# Designing a nanobody against an archaeal DNA methyltransferase

The target is an archaeal methylated-DNA–protein-cysteine methyltransferase, or possibly one domain of it. Proteins of this family repair DNA by moving an alkyl group from a damaged base onto one of their own cysteines.

Target sequence: MGKLKYSTLKEITYTLLQLVPIGKVTTYKLLSEIVGKSPRLIGKVLAENKEIIVIPCHRVIKHSGDIGGYSLGIEFKKKLLEIEGLKICKIGNKLVVSKKNIVNLKEILELR

The site combines helical residues F76, K79, L80, I83 and E84 with loop residues I22, K50, E51, I52, I53, V54, R59 and L72. The binder is a nanobody of 112 residues, numbered sequentially along its chain rather than by an antibody scheme.

Starting nanobody: EVQLVESGGGLVQAGGSLRLSCVASGIIIKNNLLAWYRQPPGNERDWVATIVEDDTFYADSVKGRFTVSRDNAKNTLYLQMNSLEPEDTATYYCWDTRARIWGQGTLVTVSS

Backbone model:
Amino acid sequence: MGKLKYSTLKEITYTLLQLVPIGKVTTYKLLSEIVGKSPRLIGKVLAENKEIIVIPCHRVIKHSGDIGGYSLGIEFKKKLLEIEGLKICKIGNKLVVSKKNIVNLKEILELR
Amino acid sequence: EVQLVESGGGLVQAGGSLRLSCVASGIIIKNNLLAWYRQPPGNERDWVATIVEDDTFYADSVKGRFTVSRDNAKNTLYLQMNSLEPEDTATYYCWDTRARIWGQGTLVTVSS
Repeated sequence: MGKLKYSTLKEITYTLLQLVPIGKVTTYKLLSEIVGKSPRLIGKVLAENKEIIVIPCHRVIKHSGDIGGYSLGIEFKKKLLEIEGLKICKIGNKLVVSKKNIVNLKEILELR
Repeated sequence: EVQLVESGGGLVQAGGSLRLSCVASGIIIKNNLLAWYRQPPGNERDWVATIVEDDTFYADSVKGRFTVSRDNAKNTLYLQMNSLEPEDTATYYCWDTRARIWGQGTLVTVSS
């Protein structure tokens, strides 16, 4: 797979995101591991999402539980996650959800 | 049998206005996250606007021209589109996050 088209990478990533149910999240790290690309490239793919909410890039957070940034602003991401049932706490300057909300996409896909 | 039915599309000259409606049946849309998307001919579907509780969010391309609102008594989502441009030509769809379904769409054509 030395020449995977970028458009195909986007389709794969967006398809994986749609496995994350309302009220749950995944991480840049998990997506990076499944797709086999850097978390930075995953972040770029998520920022290019035109069908926001339907393709739930707002459900991608940092492994620490920090909800991180969002192309339309962190307040919009916070609102989306809260309406989906996640409890978000402010810890220092970070907005954080419990790690218990992280779906293990590898287990869903039965990888390893 | 949950349904979302979009209406109000049509042919309008640049600078004109249209009001789109999305009537929901089989679900109650009160307090749901509701959104409008559009699909220009030959292109991918793009997000347009979201309403959740009393908060509204808009794509940059429509800010100041489009207004999303809802009437909970009529179980209906609205999109008021002003100052229409040819680039607004698209099929417009509504989306309800809880139901996770699309309507059939309503076509808006803006002539120059």

All structures and effects described here come from computation, and none has been checked by experiment. Each mutant is built on and compared with the reference, the best design up to that point. Edits always refer to nanobody residues.

## Positions across the three CDRs

The first reference is the starting design, which the model cannot place on the target with confidence.

T50→N, in CDR2, gives a poorer predicted binder. A small, branched side chain becomes a more polar amide, but neither version has a reliable pose, so contacts cannot explain the difference.

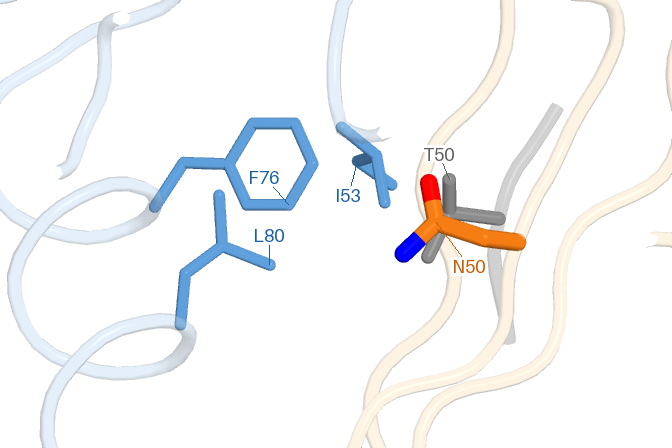
T50→N near target I53, F76 and L80, with the old side chain in gray, the new one in orange and target residues in blue. Throughout, dashed lines are the polar contacts of just the one model drawn; only those that persist from model to model count as bonds in the text.

For F57→V, also in CDR2, the predicted effect is negative. The placement remains uncertain, so we can only suspect that the lost aromatic surface is useful.

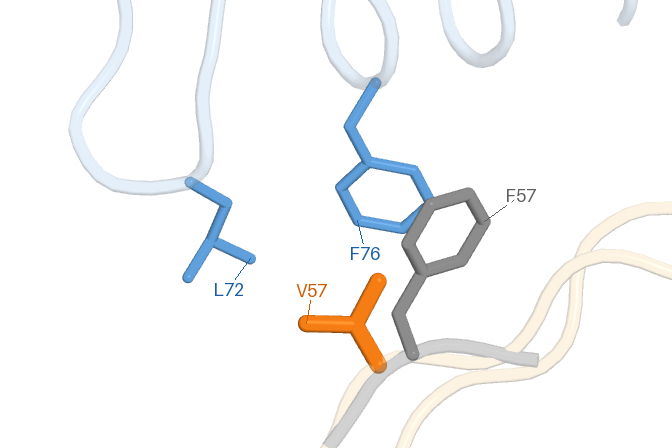
F57→V near target L72 and F76.

The CDR2 mutant V52→E is expected to be a weaker binder. It puts a charge where a hydrophobic group was, which is costly if the position is buried, though there is no dependable pose to confirm this.

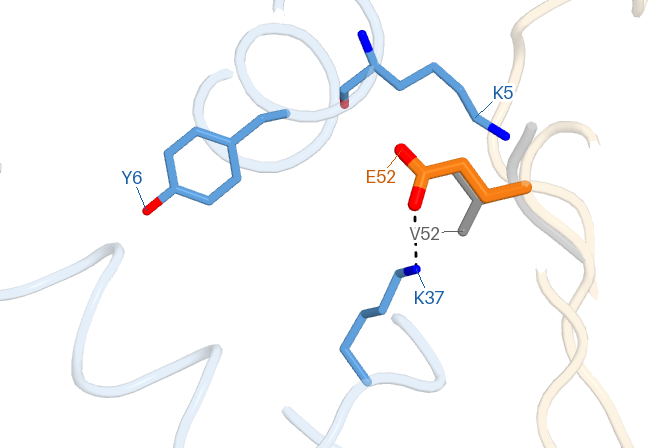
V52→E with target K5, Y6 and K37, the old binder laid onto the new pose.

R100→K, in CDR3, leaves predicted binding about the same. The positive charge is preserved and the pose is still unresolved, so the reference keeps its arginine.

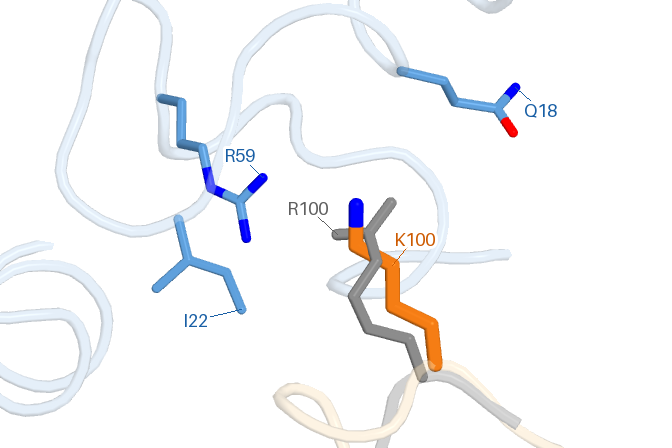
R100→K near target Q18, I22 and R59.

D55→N makes a poorer predicted binder. This removes a negative charge from CDR2 with little change of shape, but no target partner can be assigned before or after.

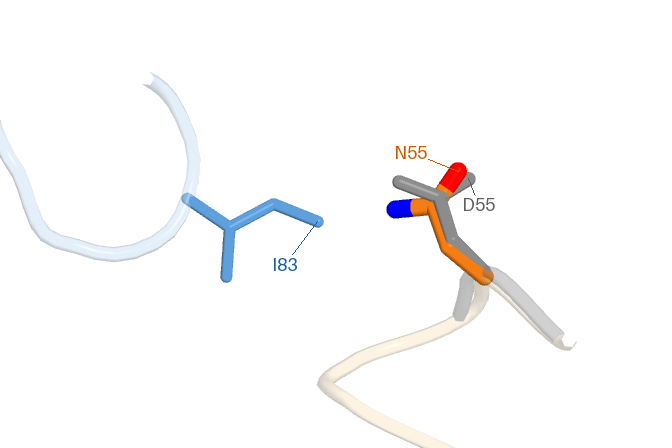
D55→N with target I83, the old binder laid onto the new pose.

In CDR1, L33→V has a negative predicted effect. A shorter hydrophobic side chain may reach less far, although the uncertain placement makes that a guess. The starting design remains the reference.

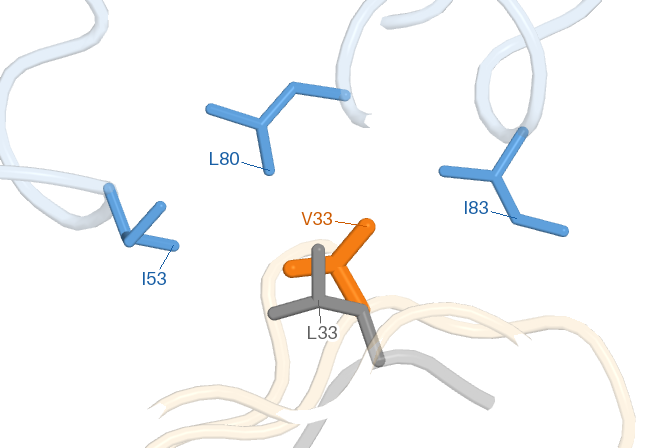
L33→V near target I53, L80 and I83.

## CDR2 and the target helix

With F57→Y, the nanobody is expected to be a stronger binder. A credible pose now emerges, with the tyrosine lying against target F76 and K79. A ring suits both an aromatic neighbor and the carbon stem of a lysine, which may also explain why valine fares worse. Phenylalanine has that ring too, however, and the contacts do not show what the hydroxyl adds. This mutant becomes the reference.

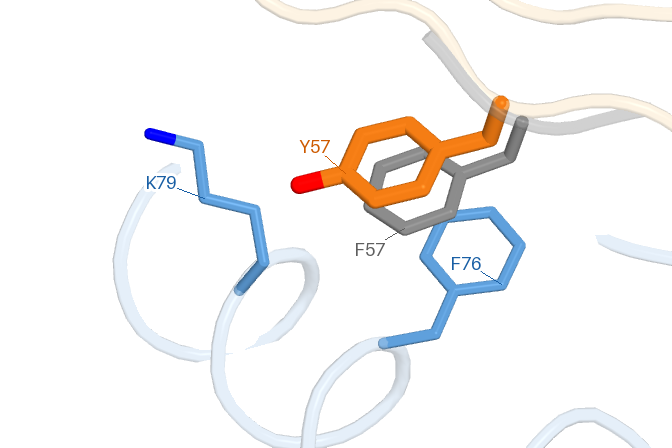
F57→Y beside target F76 and K79.

E53→I is a poorer predicted binder. In the reference, nanobody E53 forms a salt bridge with target K79. Isoleucine cannot pair with a charge, and the pose becomes uncertain, suggesting that the bridge helps hold CDR2 in place.

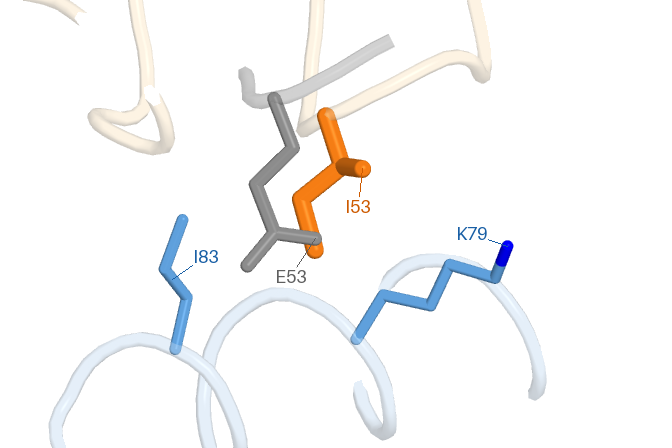
E53→I beside target K79 and I83.

For E53→W + D55→I, the predicted effect is strongly negative. Both original acids form salt bridges with target K79, and D55 also rests against it. With hydrophobic replacements, no reliable pose remains. Losing both charges is a plausible cause, but the bulk of tryptophan may contribute too.

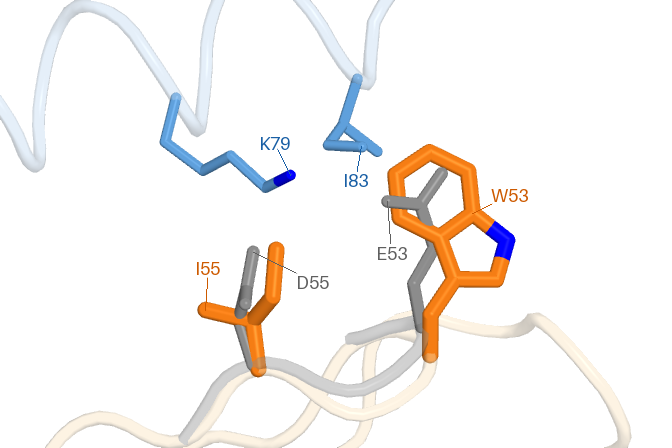
E53→W + D55→I with target K79 and I83, the mutant laid onto the earlier design's pose.

D55→N, now made on the Y57 reference, is expected to be a weaker binder. Asparagine is close to aspartate in size but cannot keep the salt bridge to target K79, and confidence in the pose is lost. This points to the charge itself as important. Both acids stay.

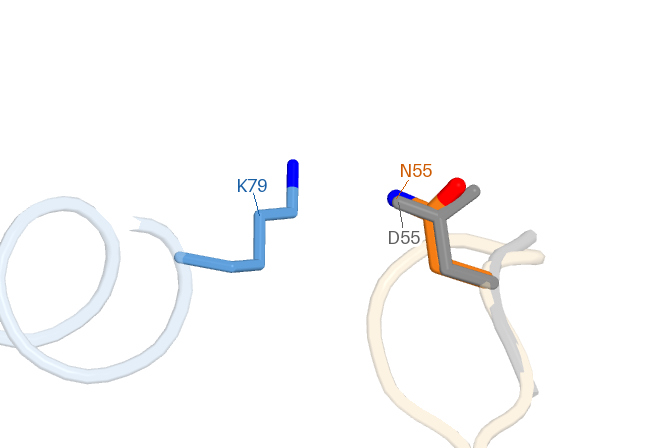
D55→N beside target K79.

## CDR3 between the target loops and helix

T97→N yields a better predicted binder. Threonine only grazes target I22 and I53, and asparagine keeps just a light touch on I53. These contacts do not account for the gain. N97 is carried into the new reference.

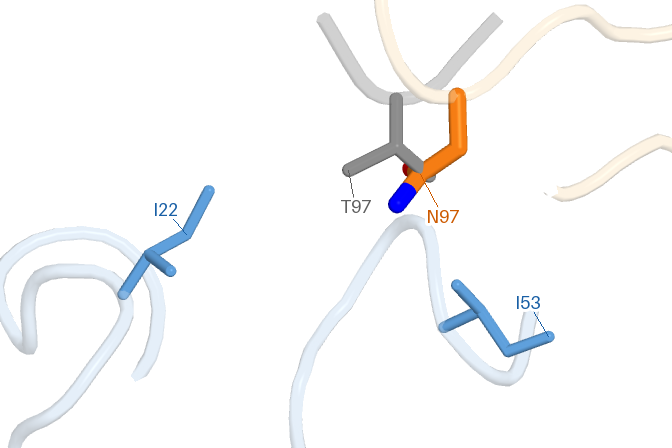
T97→N near target I22 and I53.

R98→F is expected to be a much stronger binder. The arginine has no persistent partner on the target, whereas phenylalanine settles against I22 and I83, whose hydrocarbon side chains suit a nonpolar ring. Elsewhere, nanobody L33 now meets target L80, and nanobody N97 gains a hydrogen bond to target E84. The ring therefore seems to seat its neighbors as well as itself. This mutant is the new reference.

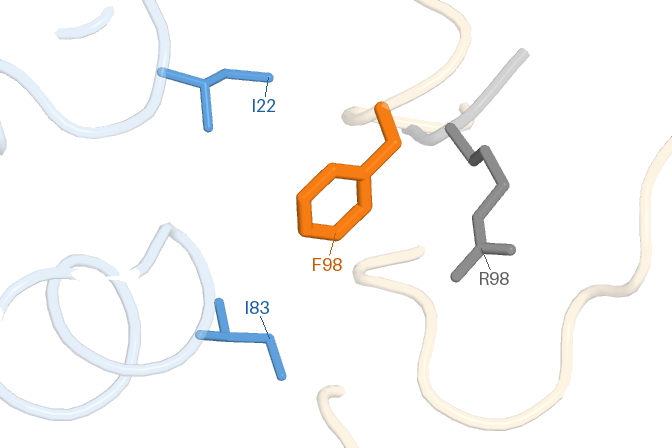
R98→F beside target I22 and I83.

The predicted effect of F98→Y is large and negative. Tyrosine loses the contacts with target I22 and I83 and finds no steady alternative, while the bond from nanobody N97 to target E84 disappears. There is probably no room or polar partner for the hydroxyl. The same substitution helps at position 57, so its value depends on the surroundings.

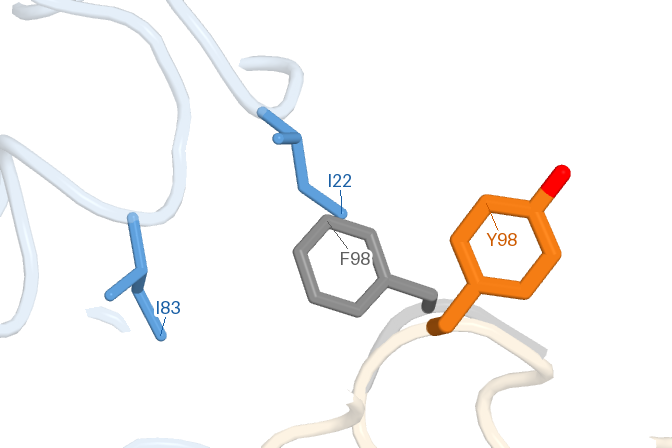
F98→Y beside target I22 and I83.

N31→G + F98→N is a far poorer predicted binder. In CDR1, glycine gives up the faint contact of N31 with target I83. The small, polar N98 no longer engages target I22 or I83, and the hydrogen bond from N97 to target E84 is lost again. Removing the ring is the likelier cause, but this mutant cannot separate the two edits.

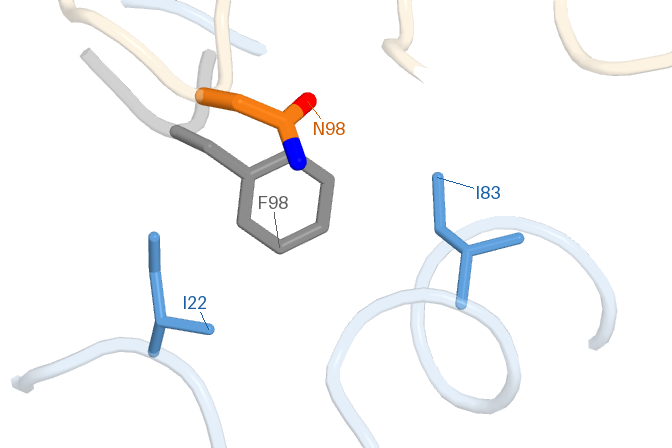
F98→N beside target I22 and I83.

With N97→K, the design is expected to be a much weaker binder. In the reference, asparagine sits against target I53 and hydrogen-bonds to target E84. Lysine might seem a natural partner for that glutamate, yet the model can no longer settle on a pose. The position may accommodate only a short, neutral side chain.

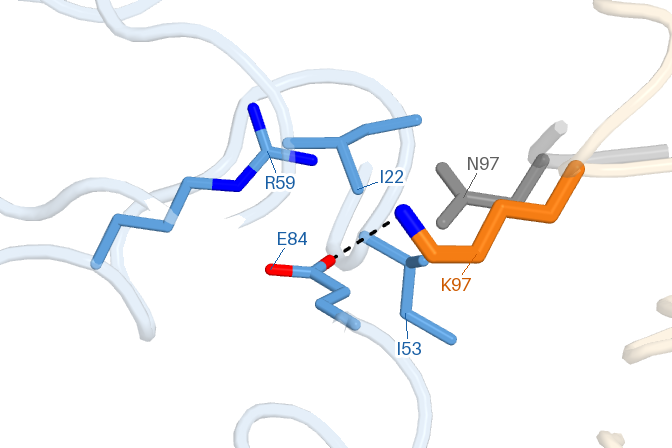
N97→K among target I22, I53, R59 and E84.

F98→W has a strongly negative predicted effect. Tryptophan keeps the contact with target I22 but loses I83. Nanobody N97 also leaves target I53, and nanobody R100 comes close to target R59, bringing like charges together. The larger ring appears to displace CDR3, so the reference retains F98.

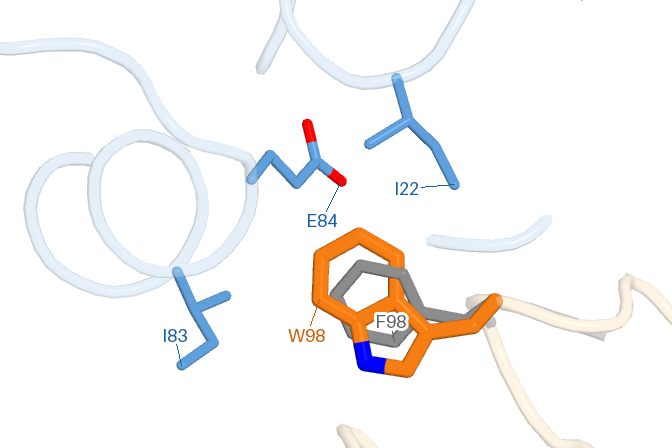
F98→W near target I22, I83 and E84.

## CDR2 facing K79, L80 and I83

V52→F is a much poorer predicted binder. The valine nestles against target K79 and I83, while the phenylalanine mutant has no trustworthy pose. A rigid ring is probably too bulky for this spot on the helix.

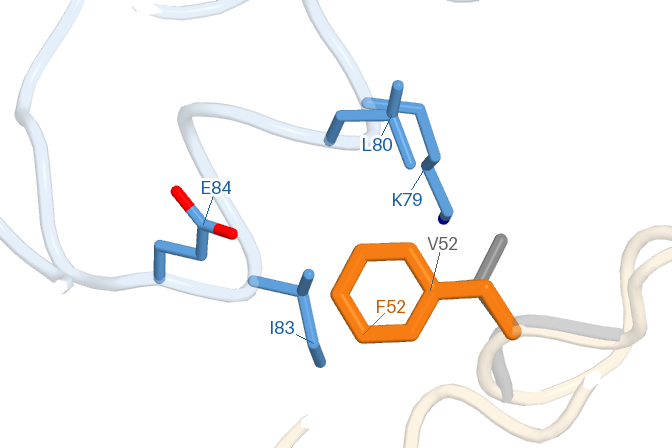
V52→F with target K79, L80, I83 and E84, the mutant laid onto the earlier design's pose.

For V52→I + D54→S, the predicted effect is positive. Nanobody I52 keeps valine's contacts with target K79 and I83 and also reaches L80. Position 54 has no lasting target contact as either aspartate or serine. A slightly larger aliphatic group could explain the gain, consistent with the poorer results for charged and aromatic replacements at 52, but neither edit is tested alone. Both enter the reference.

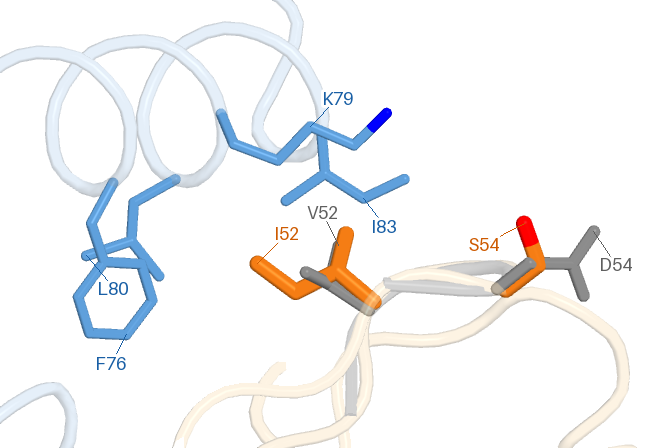
V52→I + D54→S with target F76, K79, L80 and I83.

## The whole interface

The best design overall carries V52→I + D54→S + F57→Y + T97→N + R98→F. It is expected to be a much stronger binder than the start, and its interface is modelled with confidence.

Final nanobody: EVQLVESGGGLVQAGGSLRLSCVASGIIIKNNLLAWYRQPPGNERDWVATIIESDTYYADSVKGRFTVSRDNAKNTLYLQMNSLEPEDTATYYCWDNFARIWGQGTLVTVSS

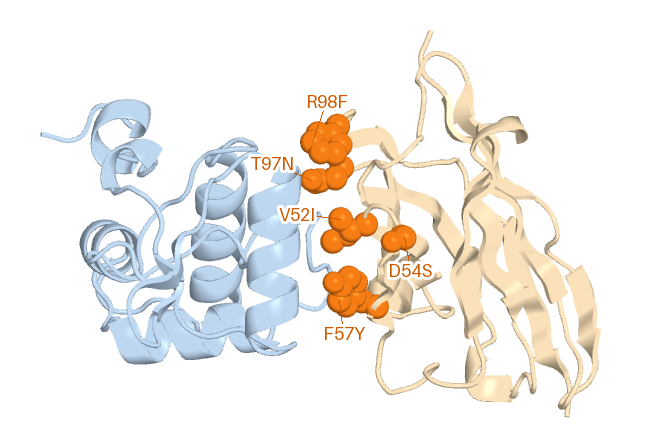
The final complex, with the target in pale blue, the binder in pale orange and the side chains that differ from the start as orange spheres.

The predictions favor a close-fitting hydrophobic center. Nanobody L33 covers target I53, L80 and I83, and nanobody T50 lies against target I53 and F76. Position 52 suits a mid-sized aliphatic residue facing the helix. At 98, phenylalanine is the best of the residues tried for spanning target I22 and I83.

Around that center, the predictions favor acids at nanobody 53 and 55 to pair with target K79, tyrosine at 57 over target F76 and K79, and asparagine at 97 to hydrogen-bond with target E84.

Unedited residues extend the modelled interface along the target's K50–V54 loop. In the framework, Y37 hydrogen-bonds to the backbone of target I52, R45 forms a salt bridge with target E51, and D46 rests against target K50. Nanobody W47 makes a backbone hydrogen bond with that lysine and contacts target I52, L72 and F76, while nanobody W95 and W102 cover target V54. No mutant tests alternatives at these positions.

The predictions argue against removing either acid beside target K79, shortening nanobody L33 or the ring at 57, and placing asparagine at 50. They also disfavor a charge or ring at 52, lysine at 97, and a more polar or larger side chain in place of F98.